A proline sits midway along a loop of this bacterial DUF4019 domain-containing protein, at the center of the site where an antibody Fv is modelled to bind. The site also takes in a helical patch and several strands.

Target: MPGCLSVTVAILLLGSLSPVDASQAKEAAAVKAALRWLKLVDDGNYGESWQSASAYFKSVIDNDRWQQIISGVRWPLGTVLNRTQSSTTYATELPGAPDGEYVVIQFDTSFENKRLGIETVTPMKDPDGVWRVSGYFIK

Starting Fv: VH: QVQLVQSGAEVKKPGASVKVSCKGSGYTFLVGTIHWVRQAPGQRLEWIGEINVFDLGTKYNQKFKGRVTLTVDISASTAYMELSSLRSEDTAVYYCAREEGMGALYIWGQGTLVTVSS VL: DVVMTQSPLSLPVTPGEPASISCRSSQSLRLAKHLNYLNWYLQKPGQSPQLLIYGADTRDSGVPDRFSGSGSGTDFTLKISRVEAEDVGVYYCMQTRKKPYTFGQGTKVEIK

Structure prediction before any mutation:
């Protein structure tokens, strides 16, 4: 490595990520995981949505109960007509969850039977480094 | 359906310790995060701390740092709060509660009165 | 610590009248546009607290429609559209945005 004096200015500007840039990269990875998971839910693949959720998610609810709850929430709403990401927020602490890395994502979502839904999907970084959904609710 | 059943009232002297138990009852077992909250006579509710059953991680209100220990026996579906070096101002009703997201305490135990007097 | 301030502290009501309780925090409780870490509880005489509202505006399962929550950031309100005799007790707001979690002073609702 070149000495600190000559390398610091050029390499830091070219090869460094700011805290904001690093957070945006994590948010992008988390959004991708959330959308993949939401497709399972939208398609009614509720058992698979549990299987692909985070270790924490699986620890707080078993698969059969999850399927019972999510079908009861989603079935009356009908199909998704439109889904638009409205916010993302990176956090390392959330109430009731173990400390870790989380991205809280909100979508403005229209369903056949609920025009103004708000979905909150919260991926977390699992111990293996993969982002997986740890929470979901609609209001 | 879901209940948290706490151990009975305790009378203690200053300097002693107390250990309050909180057992999941019915068909529901301890999962998620278990919180402890107290209410001294005429005072507001005060959060003591929490234990996450998933990783056994604890968080404590700094006010109680060094005097409170939260534990869980998963096989017994029971959470415990131990408060040491008791003082008269620790006289309160102690509650356990189970959280289901947002920090929302949706199931509460019946409360355990701890009286500290000489 | 986040300081939670309720007003009024005492609220005598006649059955059938509306009631409104204010809760203010010393710091924002908002994490996202539609996500505020503010919960409401009712403690009836001789009972443990029970959850009424979570996330500022969402009723817990089984809570009657006459209860509603609103607000964002630092200012929150609990409303009871028509107070019933069973609604007497002390109402608490609680923030869960930052640890330690903190409660308001309580608002005692009683029949006058």
């Amino acid at each position: 490595m070149p000495g600190c004096l000559s390398v610091t200015v050029a390499i830091l500007l070219l090869g460094s990520l700011s805290p904001v840039d690093a957070s945006q990269a994590k948010e992008a990875a988390a959004v991708k995981a959330a959308l993949r998971w939401l497709k399972l839910v939208d398609d009614g693949n509720y058992g698979e949505s549990w299987q692909s959720a985070s270790a924490y998610f699986k620890s707080v609810i078993d698969n059969d109960r999850w399927q019972q709850i999510i079908s009861g929430v989603r079935w009356p709403l009908g199909t998704v007509l439109n889904r638009t990401q409205s916010s993302t927020t990176y956090a390392t602490e959330l109430p009731g969850a173990p400390d870790g890395e989380y991205v809280v994502i909100q979508f403005d979502t229209s369903f056949e039977n609920k025009r103004l839904g708000i979905e909150t999907v919260t991926p977390m970084k699992d111990p293996d480094g993969v982002w997986r959904v740890s929470g979901y609710f609609i209001k | 359906q879901v209940q948290l059943v706490q151990s009975g009232a305790e009378v203690k002297k200053p300097g002693a310790s107390v250990k309050v138990s909180c057992k999941g009852s019915g068909y529901t077992f301890l999962v998620g995060t278990i919180h402890w909250v107290r209410q001294a006579p005429g005072q507001r509710l005060e959060w003591i701390g929490e234990i996450n059953v998933f990783d056994l991680g604890t968080k404590y209100n700094q006010k109680f740092k060094g005097r409170v220990t939260l534990t869980v026996d998963i096989s017994a579906s029971t959470a415990y709060m131990e408060l040491s070096s008791l003082r008269s101002e620790d006289t309160a009703v102690y509650y356990c509660a189970r959280e289901e997201g947002m920090g929302a305490l949706y199931i509460w135990g019946q409360g355990t009165l701890v009286t500290v007097s000489s | 610590d986040v300081v939670m301030t309720q007003s009024p502290l005492s609220l005598p009501v006649t059955p059938g009248e509306p009631a409104s309780i204010s809760c203010r925090s010393s710091q924002s409780l908002r994490l996202a546009k539609h996500l505020n870490y503010l919960n409401w509880y009712l403690q009836k005489p001789g009972q443990s607290p029970q959850l009424l509202i979570y996330g500022a505006d969402t009723r817990d399962s089984g809570v009657p429609d006459r209860f509603s929550g609103s607000g964002s950031g630092t200012d929150f309100t609990l409303k009871i559209s028509r107070v019933e005799a069973e609604d007497v007790g002390v109402y608490y707001c609680m923030q869960t945005r930052k640890k330690p979690y903190t409660f308001g002073q309580g608002t005692k609702v009683e029949i006058k």

Every structure and binding call here comes from prediction, and none has been measured. Antibody residues carry a VH or VL label and are numbered sequentially along each chain, while unlabelled residues, such as that proline, P95, are the target's. Each variant is built on the parent sequence, the best design up to that point.

## VL L35E

VL L35, in CDR-L1, grazes V104, Q106 and F137 on the target's strands. Changing it to glutamate is predicted to be strongly affinity-reducing. The model finds no reliable placement for the antibody, perhaps because a charge is costly to bury beside valine and phenylalanine. The edit is dropped.

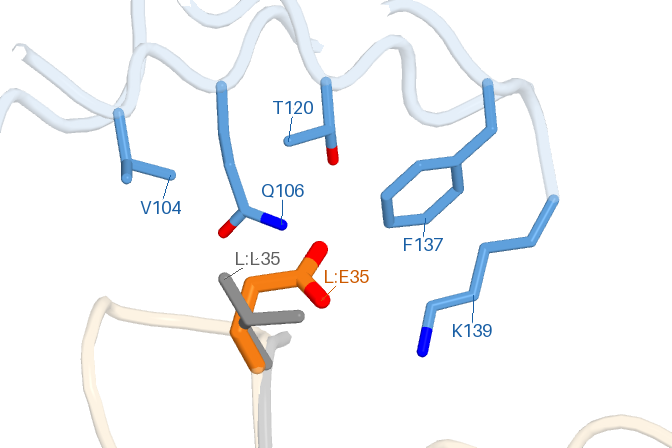
VL L35E laid onto the parent's pose near V104, Q106 and F137, with the old side chain gray, the new one orange and target residues blue. Dashes in these pictures mark polar contacts in a single prediction; only those that persist from model to model count as bonds in the text.

## VH F29S

VH F29, in CDR-H1, has no lasting contact with the target. Predicted affinity improves with serine in its place, and this becomes the parent sequence. The serine makes no stable contact either, though VH N52 now rests against P98. The benefit may be indirect, through a change in how the VH loops sit.

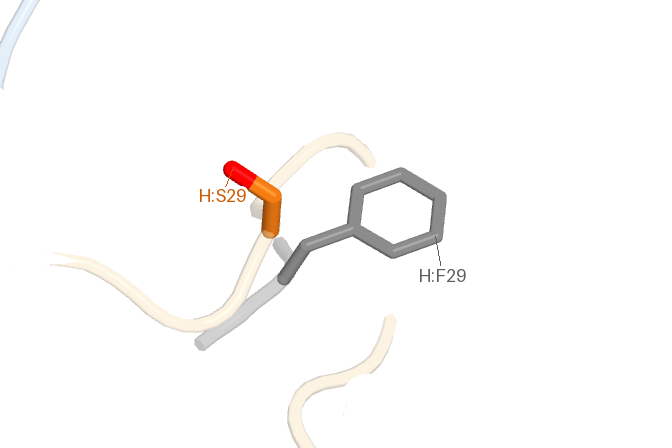
VH F29S, with no target residue close enough to draw.

## VL H34F

VL H34 lies against I118 and forms backbone hydrogen bonds with Q106 and K139. With phenylalanine here, computed affinity decreases, so the histidine stays. The new ring keeps the I118 contact and the K139 bond, but the Q106 bond goes and VH M102 leaves F137. A purely hydrophobic ring may fit less well among these polar neighbors.

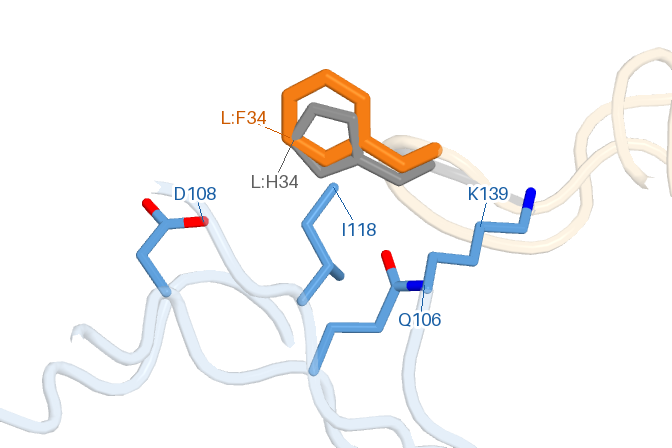
VL H34F beside Q106, D108, I118 and K139.

## VH E100L

VH E100, in CDR-H3, does not consistently touch the target. The leucine variant is predicted to be a stronger binder than the parent sequence and takes its place. Leucine settles against V60 in the helical patch, so the gain plausibly comes from trading a charge with no target partner for a hydrophobic contact.

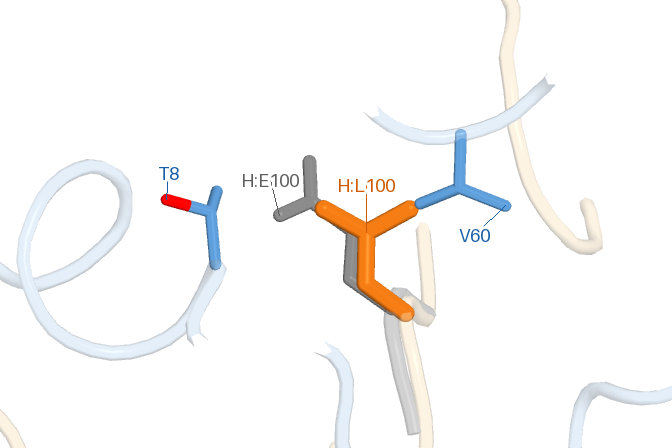
VH E100L near T8 and V60, with the old binder laid onto the new pose.

## VH G101D + VL A32N

VH G101 brushes P95, and VL A32 sits against Q106. Together, these edits are expected to leave the antibody less able to bind, and neither is kept.

The aspartate only skims F137, while the asparagine touches S87 as well as Q106. VL L31 gains V104, VL H34 leans on Q106 and VL K33 forms a salt bridge with D108. However, VH F54 loses P98 and VL K33 loses its backbone hydrogen bond to Q106. The losses may outweigh the additions, but neither edit can be singled out.

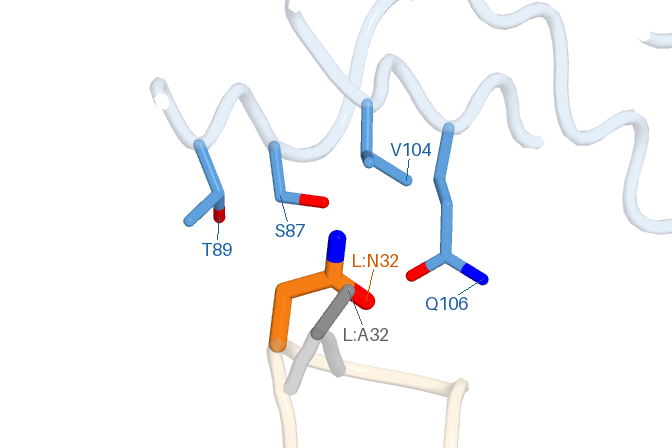
VL A32N with S87, T89, V104 and Q106.

## VL H34Q

Glutamine now replaces VL H34, the histidine that meets I118, Q106 and K139. According to the structural model, binding decreases sharply, and the edit is discarded. Glutamine preserves the same packing and backbone hydrogen bonds, so the contacts do not explain the drop. Taken with the phenylalanine result, it suggests that the position prefers a ring that is also polar.

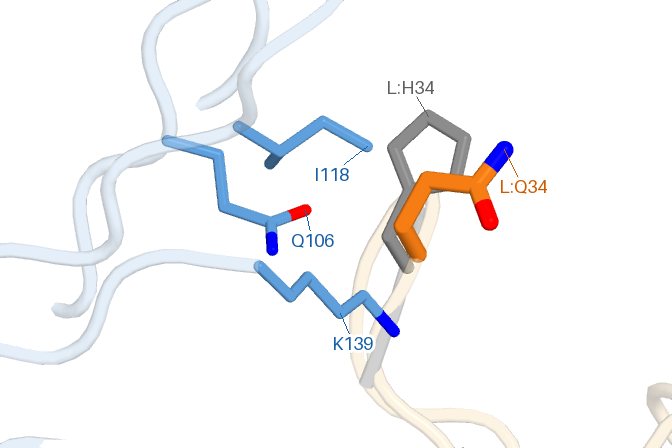
VL H34Q beside Q106, I118 and K139.

## VH N52W

VH N52, in CDR-H2, rests against P98 in the target loop. The prediction classes tryptophan here as strongly affinity-reducing, so asparagine remains. The large ring reaches Y56, V60, G96 and P98, but the antibody shifts, separating VH F54 from P98 and breaking the backbone bond between VL K33 and Q106. The side chain is probably too bulky for the original fit.

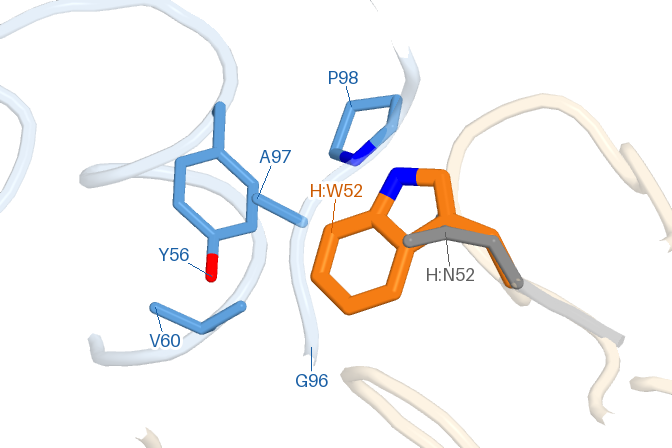
VH N52W among Y56, V60, G96, A97 and P98.

## VH G101Y

VH G101, in light contact with P95, becomes tyrosine with no accompanying edit. Predicted affinity is greatly reduced, and the parent sequence stands. Tyrosine lies against F137 and VL H34 gains packing with Q106, but Q106 loses its contact with VL A32 and its backbone bond with VL K33. Glycine's small size or flexibility may help CDR-H3 fit without disturbing CDR-L1.

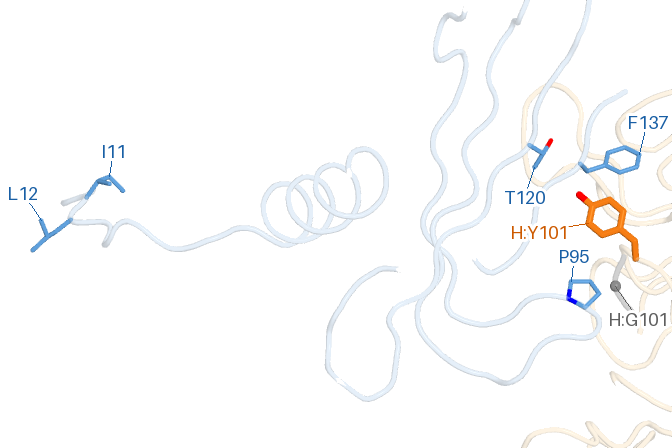
VH G101Y with I11, L12, P95, T120 and F137.

## VL S61Y

VL S61, in CDR-L2, has no regular partner on the target. The tyrosine variant's computed affinity is roughly maintained, and the edit is not carried forward. VL L31 picks up V104, but the tyrosine itself finds no lasting contact, which suggests a position outside the working interface.

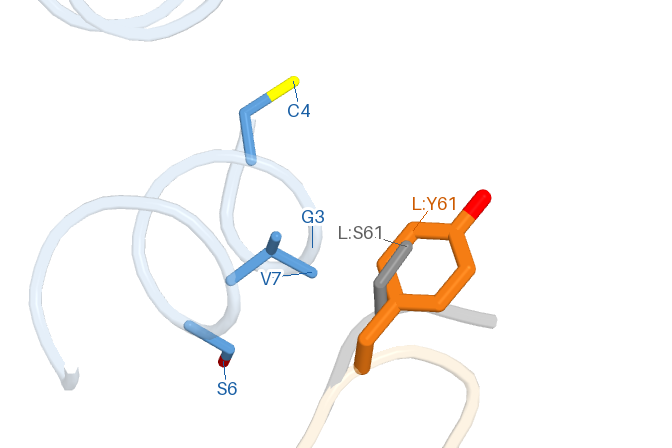
VL S61Y with G3, C4, S6 and V7.

## VH G101S + VL Y101M

VH G101 and VL Y101 each just reach P95. With serine and methionine in their respective places, the variant is a weaker predicted binder and is set aside. Methionine sits more firmly against P95, serine has no stable contact, and the backbone bond from VL K33 to Q106 disappears. That bond is lost in every variant that replaces VH G101, which casts suspicion on the serine without clearing the methionine.

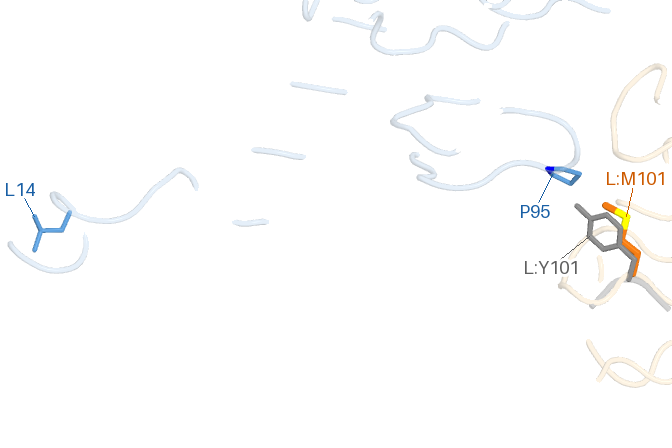
VL Y101M near L14 and P95.

## VH T33Y + VL L35V

VH T33 hydrogen-bonds to the backbone of G96, while VL L35 skims V104 and Q106. In the model, this pair of edits leaves the antibody less able to bind, so both are dropped.

Tyrosine covers G96 and A97 and moves the hydrogen bond to the A97 backbone. Valine stays in loose contact with V104 and Q106, and with T120 too. VL L31 gains V104 and VL H34 gains packing with Q106, but VH F54 loses Y56 and P98, and VH E99 no longer rests on G96. Crowding at the target loop is one possible cause, though the edits' effects cannot be separated.

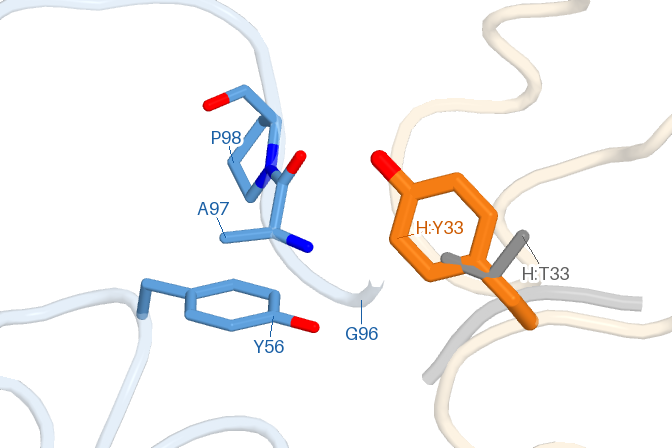
VH T33Y beside Y56, G96, A97 and P98.

## VH N52L

Leucine replaces VH N52, the asparagine against P98. According to the model, binding is essentially unaffected, and the parent sequence is retained. Leucine touches A97 and P98, while VH E99 loses its packing with G96. The position seems to accept a medium side chain, polar or not, more readily than tryptophan.

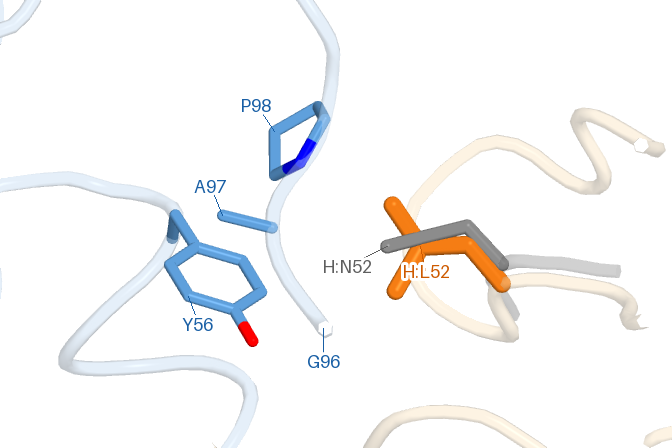
VH N52L near Y56, G96, A97 and P98.

## VH F54K

VH F54 spans the helical patch and the loop, touching A55, Y56, S59 and P98. Lysine here is predicted to be severely affinity-reducing and is rejected. No trustworthy bound arrangement emerges. A flexible, charged chain is probably a poor substitute for a flat ring nestled between tyrosine and proline.

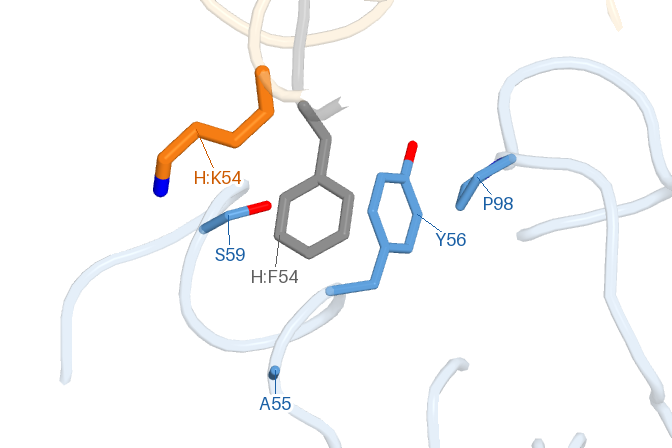
VH F54K laid onto the parent's pose, with A55, Y56, S59 and P98.

## VL D57Q + VL R97K

VL D57 forms a salt bridge with K139, whereas VL R97 has no persistent target contact. After these edits, predicted affinity is greatly reduced, and neither is kept. The model cannot place the antibody with confidence. Neutral glutamine cannot supply the salt bridge, making it the likelier cause, though neither edit is tested alone.

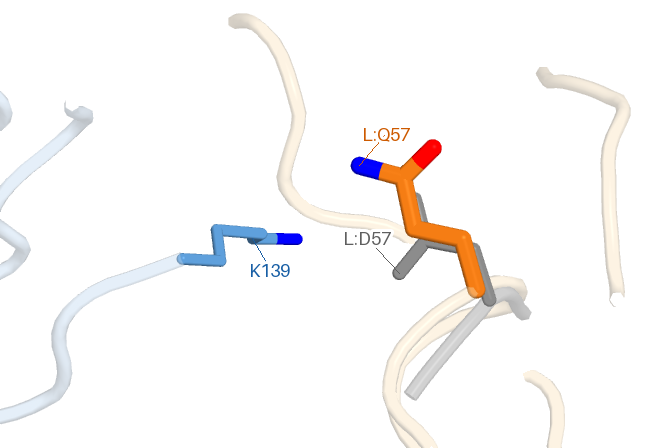
VL D57Q with K139.

## VH Y106D + VL T96L

VH Y106 makes no stable contact with the target, and VL T96, in CDR-L3, only grazes P95. This variant's computed affinity increases, and both edits join the parent sequence.

Leucine now presses against P95, while the aspartate finds no regular target partner. VL L31 also gains V104, and VL K99 forms a salt bridge with E93. Hydrophobic cover for the proline ring is a reasonable explanation, but the credit belongs to the pair.

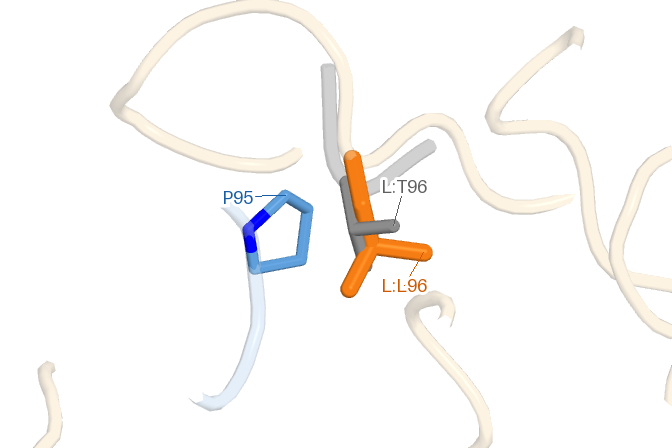
VL T96L beside P95.

## VL K33Q + VL Y54V

VL K33 makes backbone hydrogen bonds with S87 and Q106, and the framework residue VL Y54 lies against F137. The doubly edited variant is predicted to bind more weakly than the parent sequence, which stays. Glutamine keeps the Q106 bond but loses S87, valine falls short of F137, and VL L31 loses V104. Either edit could loosen the hold on the strands.

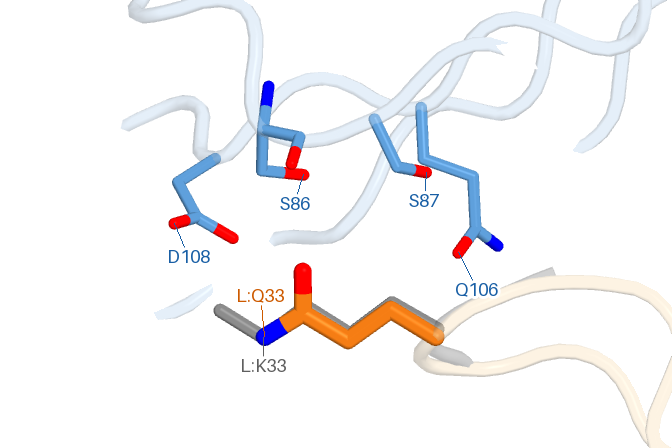
VL K33Q with S86, S87, Q106 and D108.

## VH Y27Q

VH Y27, in CDR-H1, makes glancing contact with R65. Glutamine is expected to leave the antibody about as able to bind as before, and it is not adopted. It has no steady partner on the target, so the touch on R65 probably contributes little.

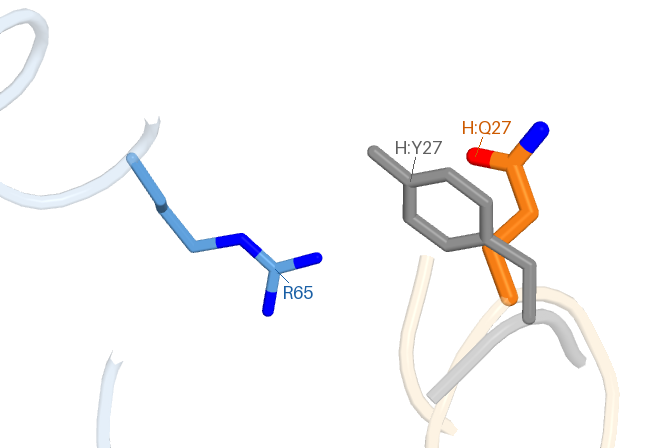
VH Y27Q near R65.

## The resulting design

The best design carries VH F29S + VH E100L + VH Y106D + VL T96L. It is predicted to bind far better than the starting Fv, with a confidently modelled interface.

Final Fv: VH: QVQLVQSGAEVKKPGASVKVSCKGSGYTSLVGTIHWVRQAPGQRLEWIGEINVFDLGTKYNQKFKGRVTLTVDISASTAYMELSSLRSEDTAVYYCARELGMGALDIWGQGTLVTVSS VL: DVVMTQSPLSLPVTPGEPASISCRSSQSLRLAKHLNYLNWYLQKPGQSPQLLIYGADTRDSGVPDRFSGSGSGTDFTLKISRVEAEDVGVYYCMQLRKKPYTFGQGTKVEIK

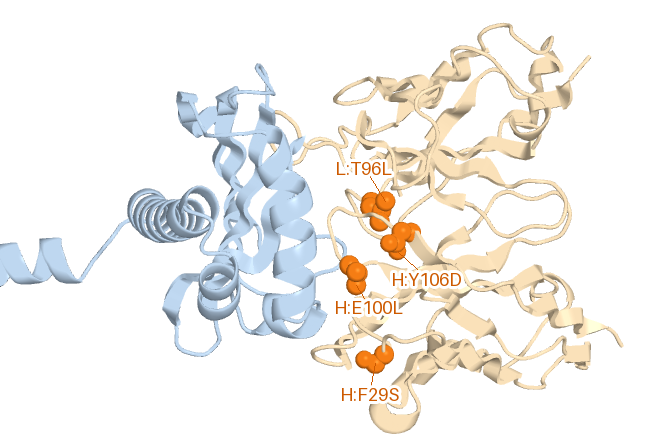
The whole final complex, with the target pale blue, the binder pale orange and side chains that differ from the start as orange spheres.

## What this target wants

At the target loop, the predictions favor hydrophobic cover for P95, supplied by VL Y37 and VL L96. VH E99 hydrogen-bonds to the G96 backbone, and lysines answer the loop's acids: VH K59 pairs with E93 and D99, and VL K99 with E93. Between loop and helix, they favor an aromatic ring at VH 54 and a medium side chain at VH 52. Leucine is preferred to glutamate at VH 100, although its V60 contact is not evident in the final model, and serine is preferred to phenylalanine at VH 29, apparently for indirect reasons.

Along the strands, the favored arrangement has VL L31, VL K33 and VL H34 making backbone hydrogen bonds with S87, T89, Q106 and K139, with histidine the best residue tried at VL 34. F137 is covered by VH M102, VL Y54 and VL T58, and an acid at VL 57 pairs with K139.

The predictions argue against glutamate at VL 35, lysine at VH 54, a very bulky ring at VH 52 and replacing the glycine at VH 101. They also give little reward for extra contacts that come at the cost of VH F54's packing or the CDR-L1 backbone bonds.